# Design review: a minibinder for a Verrucomicrobium response regulator

Target, a Verrucomicrobium response regulator (possibly a single domain of it): MKPVTPKDSLRIFIVEDHEAILKMLSGYLRARGHTVVSACDIGNARQSFPGGQWDLLICDKHLPDGDGWELLLEPTQVPEPPYRVAMSGAATDRDVETALIDGCHHLPKPFGIEQIDAIVKAATHRRAGLACGIPRSENV

Starting design, a 90-residue minibinder: SLEREIDELENRAEEAGEEAQELQREVRDNPELHERVQEAELRILRLMFEIYQLRMLAERDPEGARRYRRELERAVEEAEERLREIRAAA

Co-folded model of the target and the binder:
């Protein structure tokens, strides 16, 4: 297990109010070479999230100021939305169905490092498909 | 209690992670040691995921959780020893 190359580094936004979970996720993803920005509630997330281009958004359902999955459904000001992950506590069948209908990857707690690695791989693959194969430095 | 023991193991792993980050800065100009610290840090971060899962296991299978906790304690001790070895080599 080693850091990704700069080409594969993702910009990741995490919304989670449990400090221990947030530290665990952020620490791991940063150590793998990704850029991580986080918020502990919906209000702070709305201040930070729209100002960036994010490859991956991970948002917990139960936040102090509301249902974080509503943030996952909001339109963005960028051409393509990030890969979206709907994180939750004990999952019900209804929760899973809701996430799938909305096109989000559902991540139930507790989760393991293997699930995080799979999510990152999927987000990396999605970003690569969106890039259209035209390098930004083509004109330089 | 088992919950307290898990809390203590989590704190110990977090402290090891912080030590790894400090050591990473101290050895940044030595590629071999830097790679070893980075590897140790990632193992500690993996242990944080396992401790998280241990806490959830403790609710439904305390006996199994006690066995798993002892396994994770040994893994934390090994990570701490790796950091001490790297520091001694720095």
């Amino acid at each position: 297990m080693k850091p990704v190359t700069p080409k594969d580094s993702l910009r990741i936004f995490i919304v989670e109010d449990h400090e221990a979970i947030l530290k665990m996720l952020s620490g791991y993803l940063r150590a793998r070479g990704h850029t991580v920005v986080s918020a502990c509630d919906i209000g702070n997330a709305r201040q930070s999230f729209p100002g960036g281009q994010w490859d991956l958004l991970i948002c917990d359902k139960h936040l102090p100021d509301g249902d974080g999955w509503e943030l996952l459904l909001e339109p963005t000001q960028v051409p393509e939305p990030p890969y979206r992950v709907a994180m939750s506590g004990a999952a019900t069948d209804r929760d899973v169905e809701t996430a799938l209908i909305d096109g989000c990857h559902h991540l139930p707690k507790p989760f393991g490092i293997e699930q995080i690695d799979a999510i990152v791989k999927a987000a990396t693959h999605r970003r690569a498909g969106l890039a259209c194969g035209i390098p930004r430095s083509e004109n330089v | 209690s088992l919950e307290r023991e898990i809390d203590e193991l989590e704190n110990r792993a977090e402290e090891a992670g912080e030590e790894a980050q400090e050591l990473q800065r101290e050895v940044r100009d030595n590629p071999e040691l830097h790679e070893r610290v980075q590897e140790a840090e990632l193992r500690i971060l993996r242990l944080m995921f396992e401790i998280y899962q241990l806490r959830m296991l403790a609710e439904r299978d305390p006996e199994g959780a006690r066995r798993y906790r002892r396994e994770l304690e040994r893994a934390v001790e090994e990570a701490e020893e790796r950091l001490r070895e790297i520091r001694a080599a720095a």

The site combines a helical surface of the target, from A20 to R32, with its N-terminal residues M1 to P3 and the stretch from K109 to I116. The binder meets it with helix 2, where Q38, L42, L45, R46, F49, Y52 and M56 make the starting contacts.

All structures here are computed, so read every effect on binding as a prediction rather than a measurement. Each mutant adds one binder substitution to the current lead, which is initially the starting design.

## 1. F49R

F49R gives a large loss in predicted affinity. Binder F49 sits midway along the contact face of helix 2, against target M24, L25, Y28, F111, G112, I113 and I116. With arginine, the complex cannot be modeled reliably. The likely problem is that a charge replaces a nonpolar ring in a hydrophobic pocket that offers it no partner.

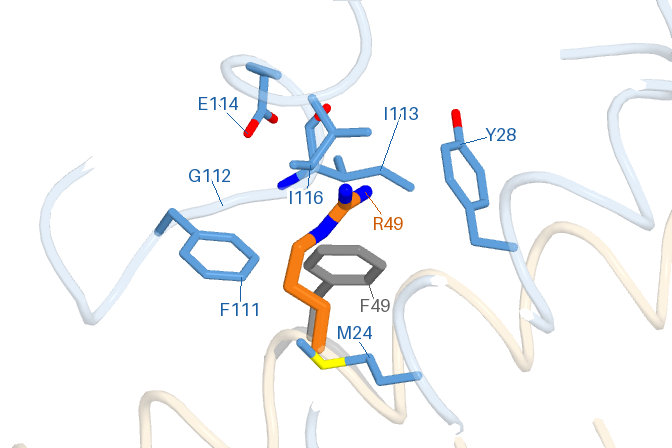
F49R laid onto the earlier design's pose near target M24, Y28, F111 and I113, with the old side chain gray, the new one orange and target residues blue. Here and below, any dashes link polar atoms that lie close in one sampled model; the discussion ignores those that don't recur across predictions.

## 2. L42V

Should L42V be made, recognition of the target is predicted to deteriorate sharply. Leucine at this helix 2 position rests against target M1, K2 and A31, whereas valine only grazes A31. Both are hydrophobic, so the shorter side chain probably lacks the necessary reach.

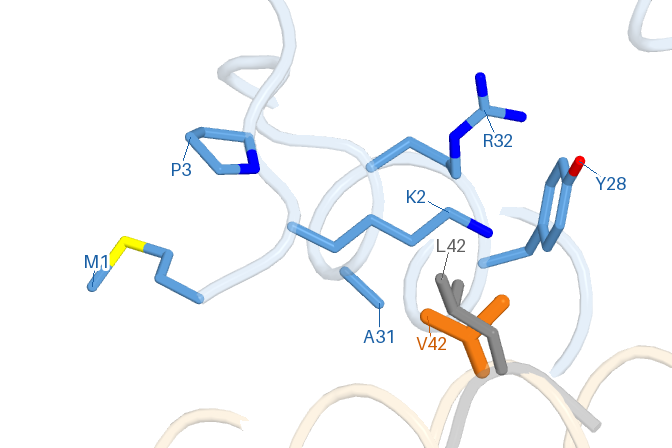
L42V with target M1, K2 and A31.

## 3. L42R

The L42R mutant, set against the current lead, is a far weaker predicted binder. Leucine's packing with target M1, K2 and A31 gives way to a complex with no dependable placement. Arginine has length, but it presumably spoils a nonpolar contact while bringing positive charge near target K2 and R32.

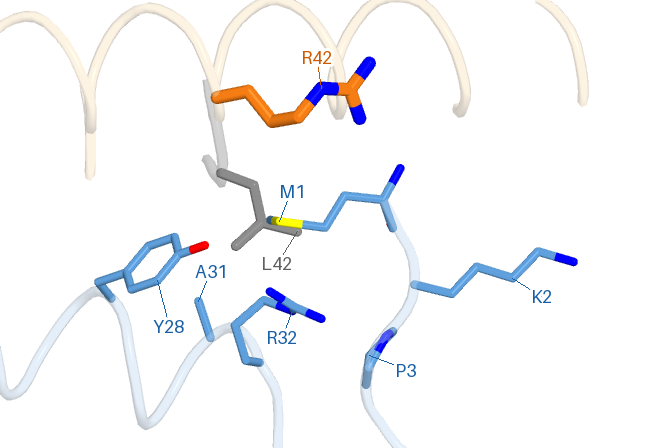
L42R with target M1, K2, A31 and R32.

## 4. Q53D

With Q53D, the binder is expected to bind much less readily. Q53, on helix 2, only brushes target P110, F111 and G112, yet the aspartate mutant has no convincing binding mode. Such light contacts do not explain so large a loss. Aspartate may be costly to shield from water beside this loop, and it also tends to destabilize helices.

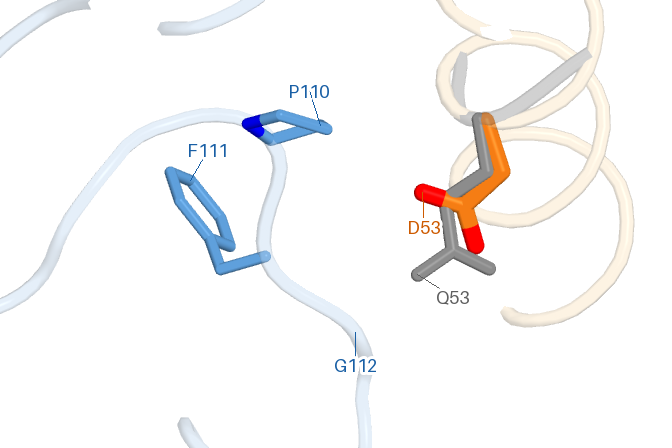
Q53D laid onto the earlier design's pose, with target P110, F111 and G112.

## 5. R46Q

Once R46Q is introduced, the modeled interaction weakens. R46, on helix 2, lies against target I113 and forms a salt bridge with target E114. Glutamine keeps the packing but cannot supply the positive charge, which suggests that the ion pair contributes. The starting design remains the current lead.

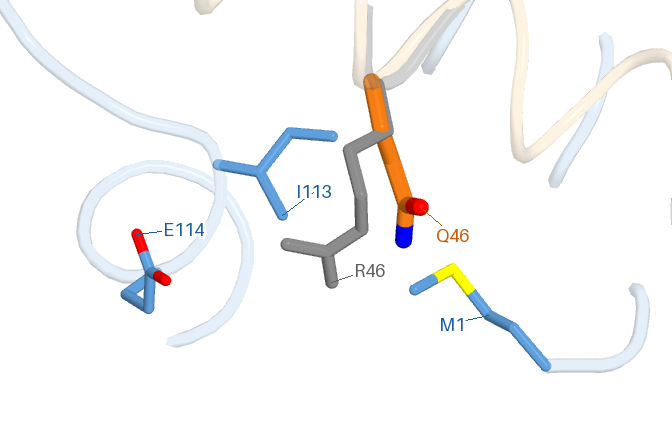
R46Q with target I113 and E114.

## 6. L45Y

L45Y yields a gain in predicted affinity. Leucine at this helix 2 position covers target G27 and Y28, and tyrosine extends the coverage to A31. Elsewhere, binder E41 now meets target A31, and binder M48 meets target M24. Glycine and alanine leave a shallow patch on a helix, which a broad ring plausibly covers better. This mutant becomes the current lead.

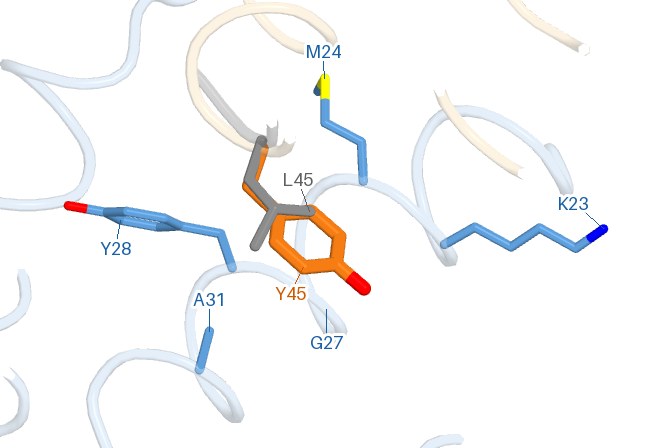
L45Y with target G27, Y28 and A31.

## 7. L42E

If L42E is made, predicted recognition of the target deteriorates. In the current lead, L42 reaches target Y28 and R32 as well as M1, K2 and A31. Glutamate hydrogen-bonds to the backbone of M1 and K2 but packs only against M1. The new polar bonds apparently do not repay the lost packing.

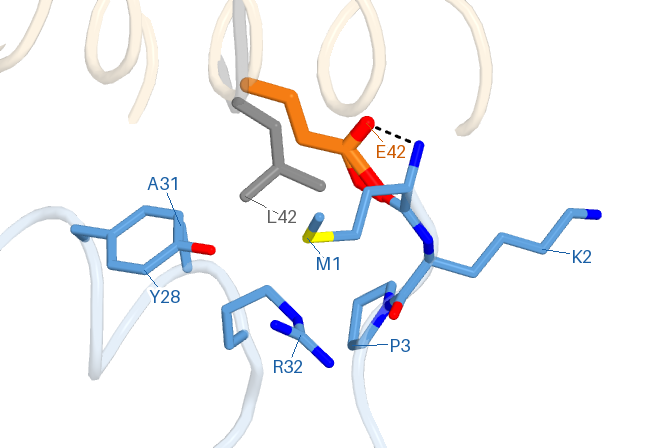
L42E with target M1, K2, Y28, A31 and R32.

## 8. Y52F

The Y52F mutant is predicted to bind about as well as the current lead. On helix 2, either ring contacts target I21, M24, P110 and F111. The phenylalanine and binder M56 both pick up target K109, while binder E41 loses target A31. The hydroxyl seems dispensable, but removing it brings no clear benefit, so Y52 stays.

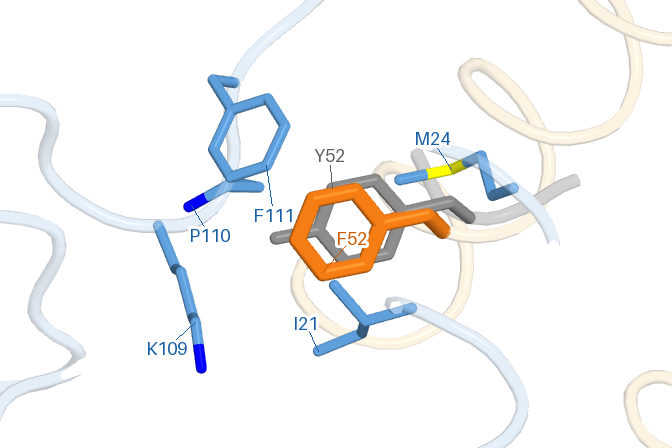
Y52F with target I21, M24, K109, P110 and F111.

## 9. N11R

Carrying N11R, the binder is expected to bind much as before. Position 11 is on helix 1, and neither asparagine nor arginine makes a lasting contact with the target. The added charge probably has nothing to act on, and the substitution is not kept.

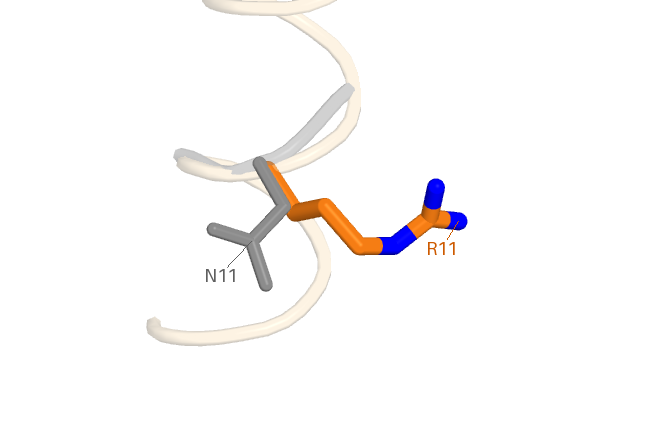
N11R, with no target residue close enough to be drawn.

## 10. L42Q

With L42Q in place, the predicted interaction weakens. Of leucine's packing partners, glutamine keeps only target M1, whose backbone it also hydrogen-bonds. Binder Y45 gains a hydrogen bond to the backbone of target G27, but binder Q38, E41 and R46 lose their packing with target P3, A31 and I113, respectively. Since neutral glutamine falls short as glutamate does, the loss of nonpolar contact is a likelier shared cause than charge.

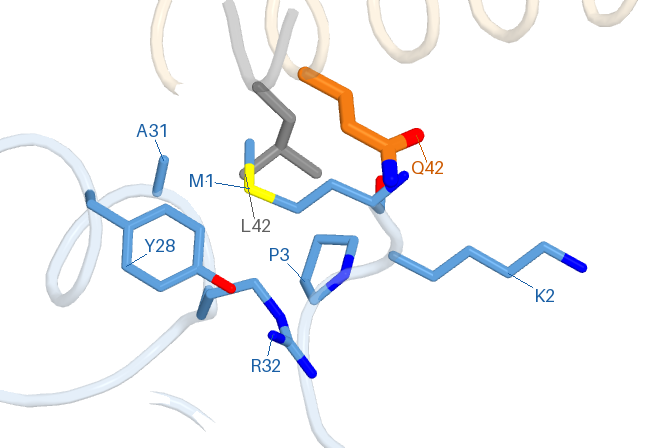
L42Q with target M1, K2, P3, A31 and R32.

## 11. F49Y

F49Y brings a steep loss in predicted affinity. In the current lead, F49 nestles among target M24, Y28, F111, G112, I113 and I116, while the tyrosine mutant cannot be positioned with confidence. The only addition is a hydroxyl, so the pocket may lack either room or a hydrogen-bonding partner at the ring's tip.

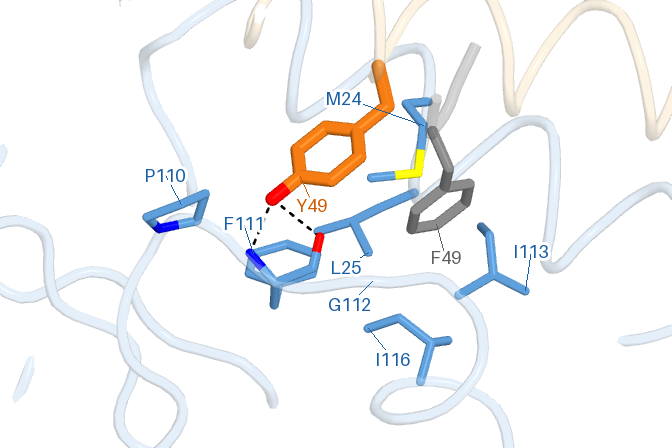
F49Y with target M24, F111, I113 and I116.

## 12. F49I

Should F49I be made, recognition of the target is expected to decline. Isoleucine retains target M24, Y28, G112 and I113 but misses F111 and I116. Binder E41 and Y45 both lose target A31, and the salt bridge to target K23 shifts from binder E14 to E18. A shorter, branched side chain seems to fill the pocket incompletely despite being hydrophobic.

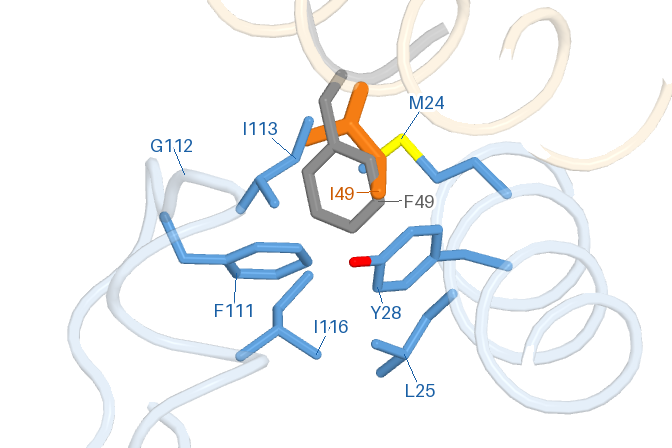
F49I with target M24, Y28, F111, I113 and I116.

## 13. F49M

Set against the current lead, the F49M mutant is a much weaker predicted binder. Methionine holds target M24, Y28 and I113 but gives up F111, G112 and I116. Binder E18 gains a salt bridge with target K23, which is evidently not enough to compensate. A slender, flexible chain is probably a poor replacement for a flat, rigid ring here.

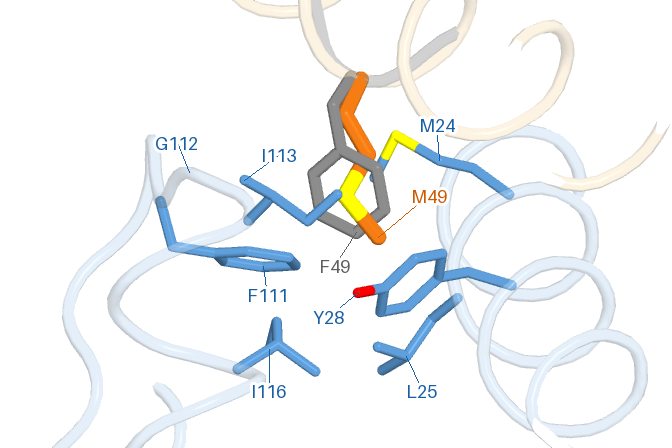
F49M with target M24, Y28, F111, I113 and I116.

## 14. M56Y

Bearing M56Y, the binder is predicted to bind more readily. At this end of the helix 2 contact face, methionine touches only target P110, whereas tyrosine contacts both K109 and P110. Binder Q53 also trades a hydrogen bond to the backbone of target F111 for packing against that residue. Aromatic rings sit well against proline and the aliphatic part of lysine, which may explain the gain. This mutant becomes the current lead, carrying L45Y and M56Y.

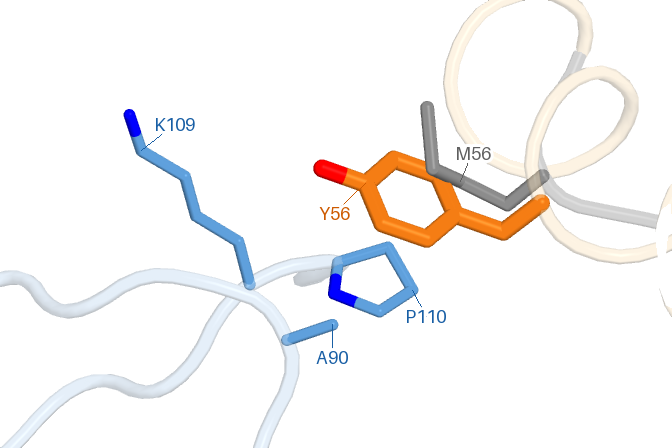
M56Y with target A90, K109 and P110.

## 15. Y56H

Once Y56H is introduced, the modeled interaction remains about as strong. Histidine keeps the contact with target P110 but loses K109. This suggests that a ring against the proline matters more than reaching the lysine. With no clear gain, Y56 stays.

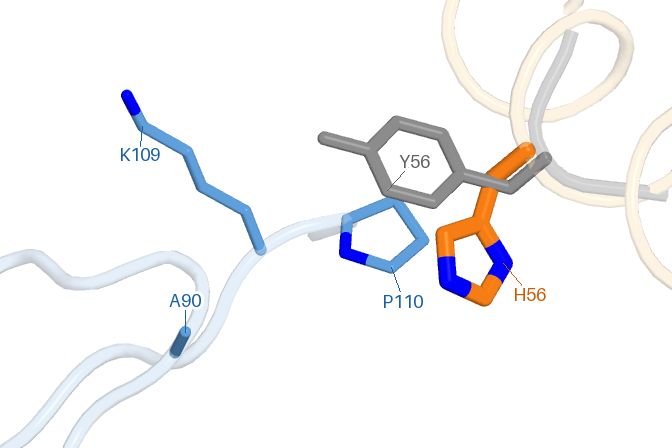
Y56H with target A90, K109 and P110.

## 16. F49Y

F49Y, now alongside Y56, gives a large loss in predicted affinity. This time tyrosine is modeled in the pocket and keeps all of phenylalanine's partners except target L25. Binder Y56 also loses target K109. These modest changes do not account for the size of the loss, which is more consistent with the cost of burying a hydroxyl.

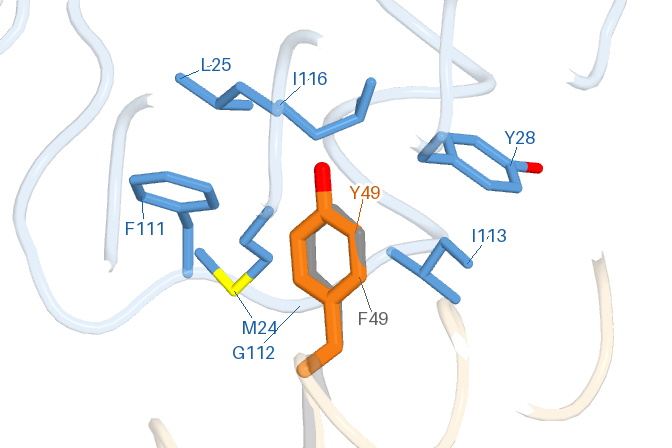
F49Y with target M24, L25, Y28, F111 and I116.

## 17. L42F

Should L42F be made, predicted recognition of the target continues essentially unaltered. Phenylalanine keeps target M1, K2, A31 and R32 and exchanges Y28 for P3. The position appears to accept a larger hydrophobic side chain without rewarding it, so L42 is retained.

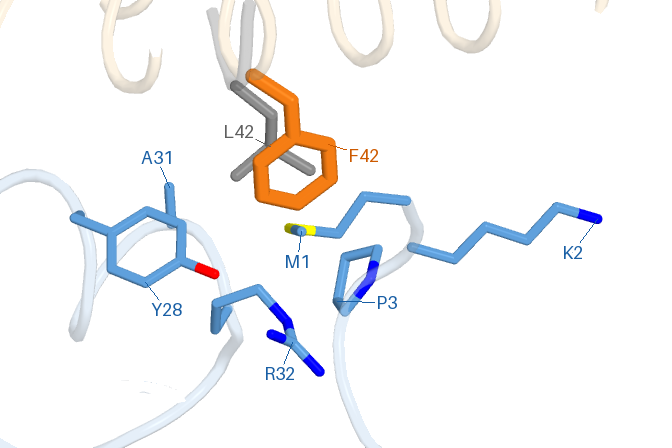
L42F with target M1, K2, P3, Y28, A31 and R32.

## 18. F49M

The F49M mutant, set against the current lead with Y56, is a weaker predicted binder. Methionine contacts target M24, L25, Y28 and I113 but again misses F111, G112 and I116, and binder E14 loses its salt bridge with target K23. The setback is milder than in mutant 13, though the pocket still appears underfilled.

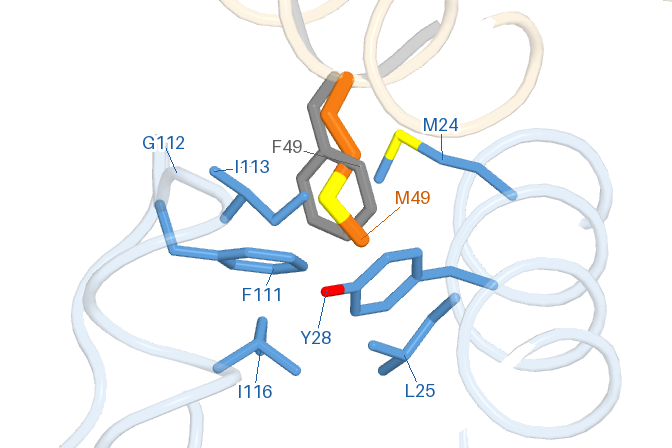
F49M with target M24, L25, Y28, F111 and I116.

## 19. F49L

With F49L, the binder is expected to bind far less readily. Leucine keeps target M24, Y28, F111 and I113 but loses L25, G112 and I116. The salt bridge between binder E14 and target K23 also disappears. Like isoleucine and methionine, leucine misses I116, suggesting that the pocket needs the shape and reach of a ring. The current lead is unchanged.

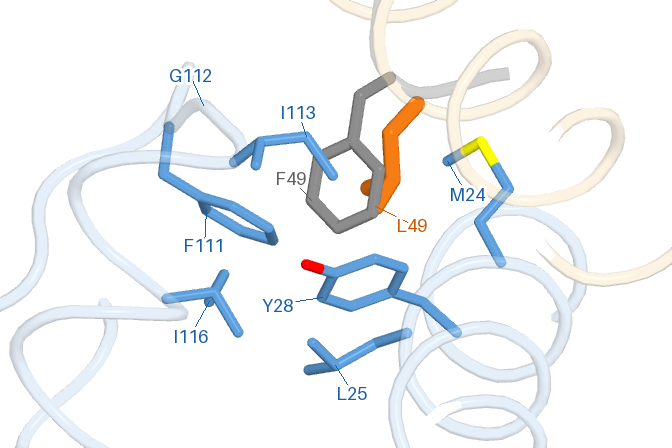
F49L with target M24, L25, F111, G112 and I116.

## The resulting design

The best design overall is mutant 14, which combines L45Y and M56Y. It is predicted to bind far better than the starting design, and its interface is modeled with confidence.

Final sequence: SLEREIDELENRAEEAGEEAQELQREVRDNPELHERVQEAELRIYRLMFEIYQLRYLAERDPEGARRYRRELERAVEEAEERLREIRAAA

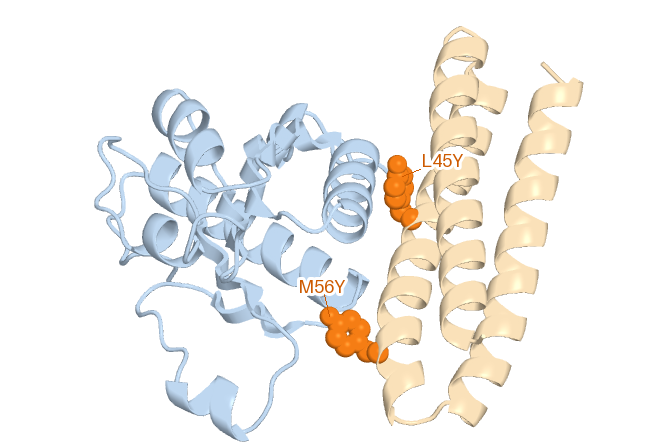
The whole final complex, with the target pale blue, the binder pale orange and the side chains changed by L45Y and M56Y as orange spheres.

## What this target wants from a binder

The predictions favor a helix with a hydrophobic, largely aromatic face, centered on phenylalanine at binder position 49. That ring fills the pocket formed by target M24, L25, Y28 and F111 to I116. Arginine, tyrosine, isoleucine, methionine and leucine all lower predicted affinity there.

Around this anchor, the models favor rings. Tyrosine at binder position 45 covers target G27, Y28 and A31. Tyrosine or phenylalanine at 52 lies against target I21, M24, P110 and F111, and tyrosine or histidine at 56 sits on target P110. Binder position 42 needs a sizable nonpolar side chain, leucine or phenylalanine, between the target's N-terminus and A31.

Among the polar positions, arginine is favored over glutamine at binder position 46, beside target I113, although its salt bridge to target E114 is not seen in the final model. Glutamine is strongly favored over aspartate at 53. Binder E14 pairs with target K23, but no mutant tests that pairing in isolation.

The predictions argue against shortening the side chain at binder position 42, making it charged or polar even in return for hydrogen bonds, or placing an aspartate beside the target's P110 to G112 loop. Above all, they favor leaving F49 as it is.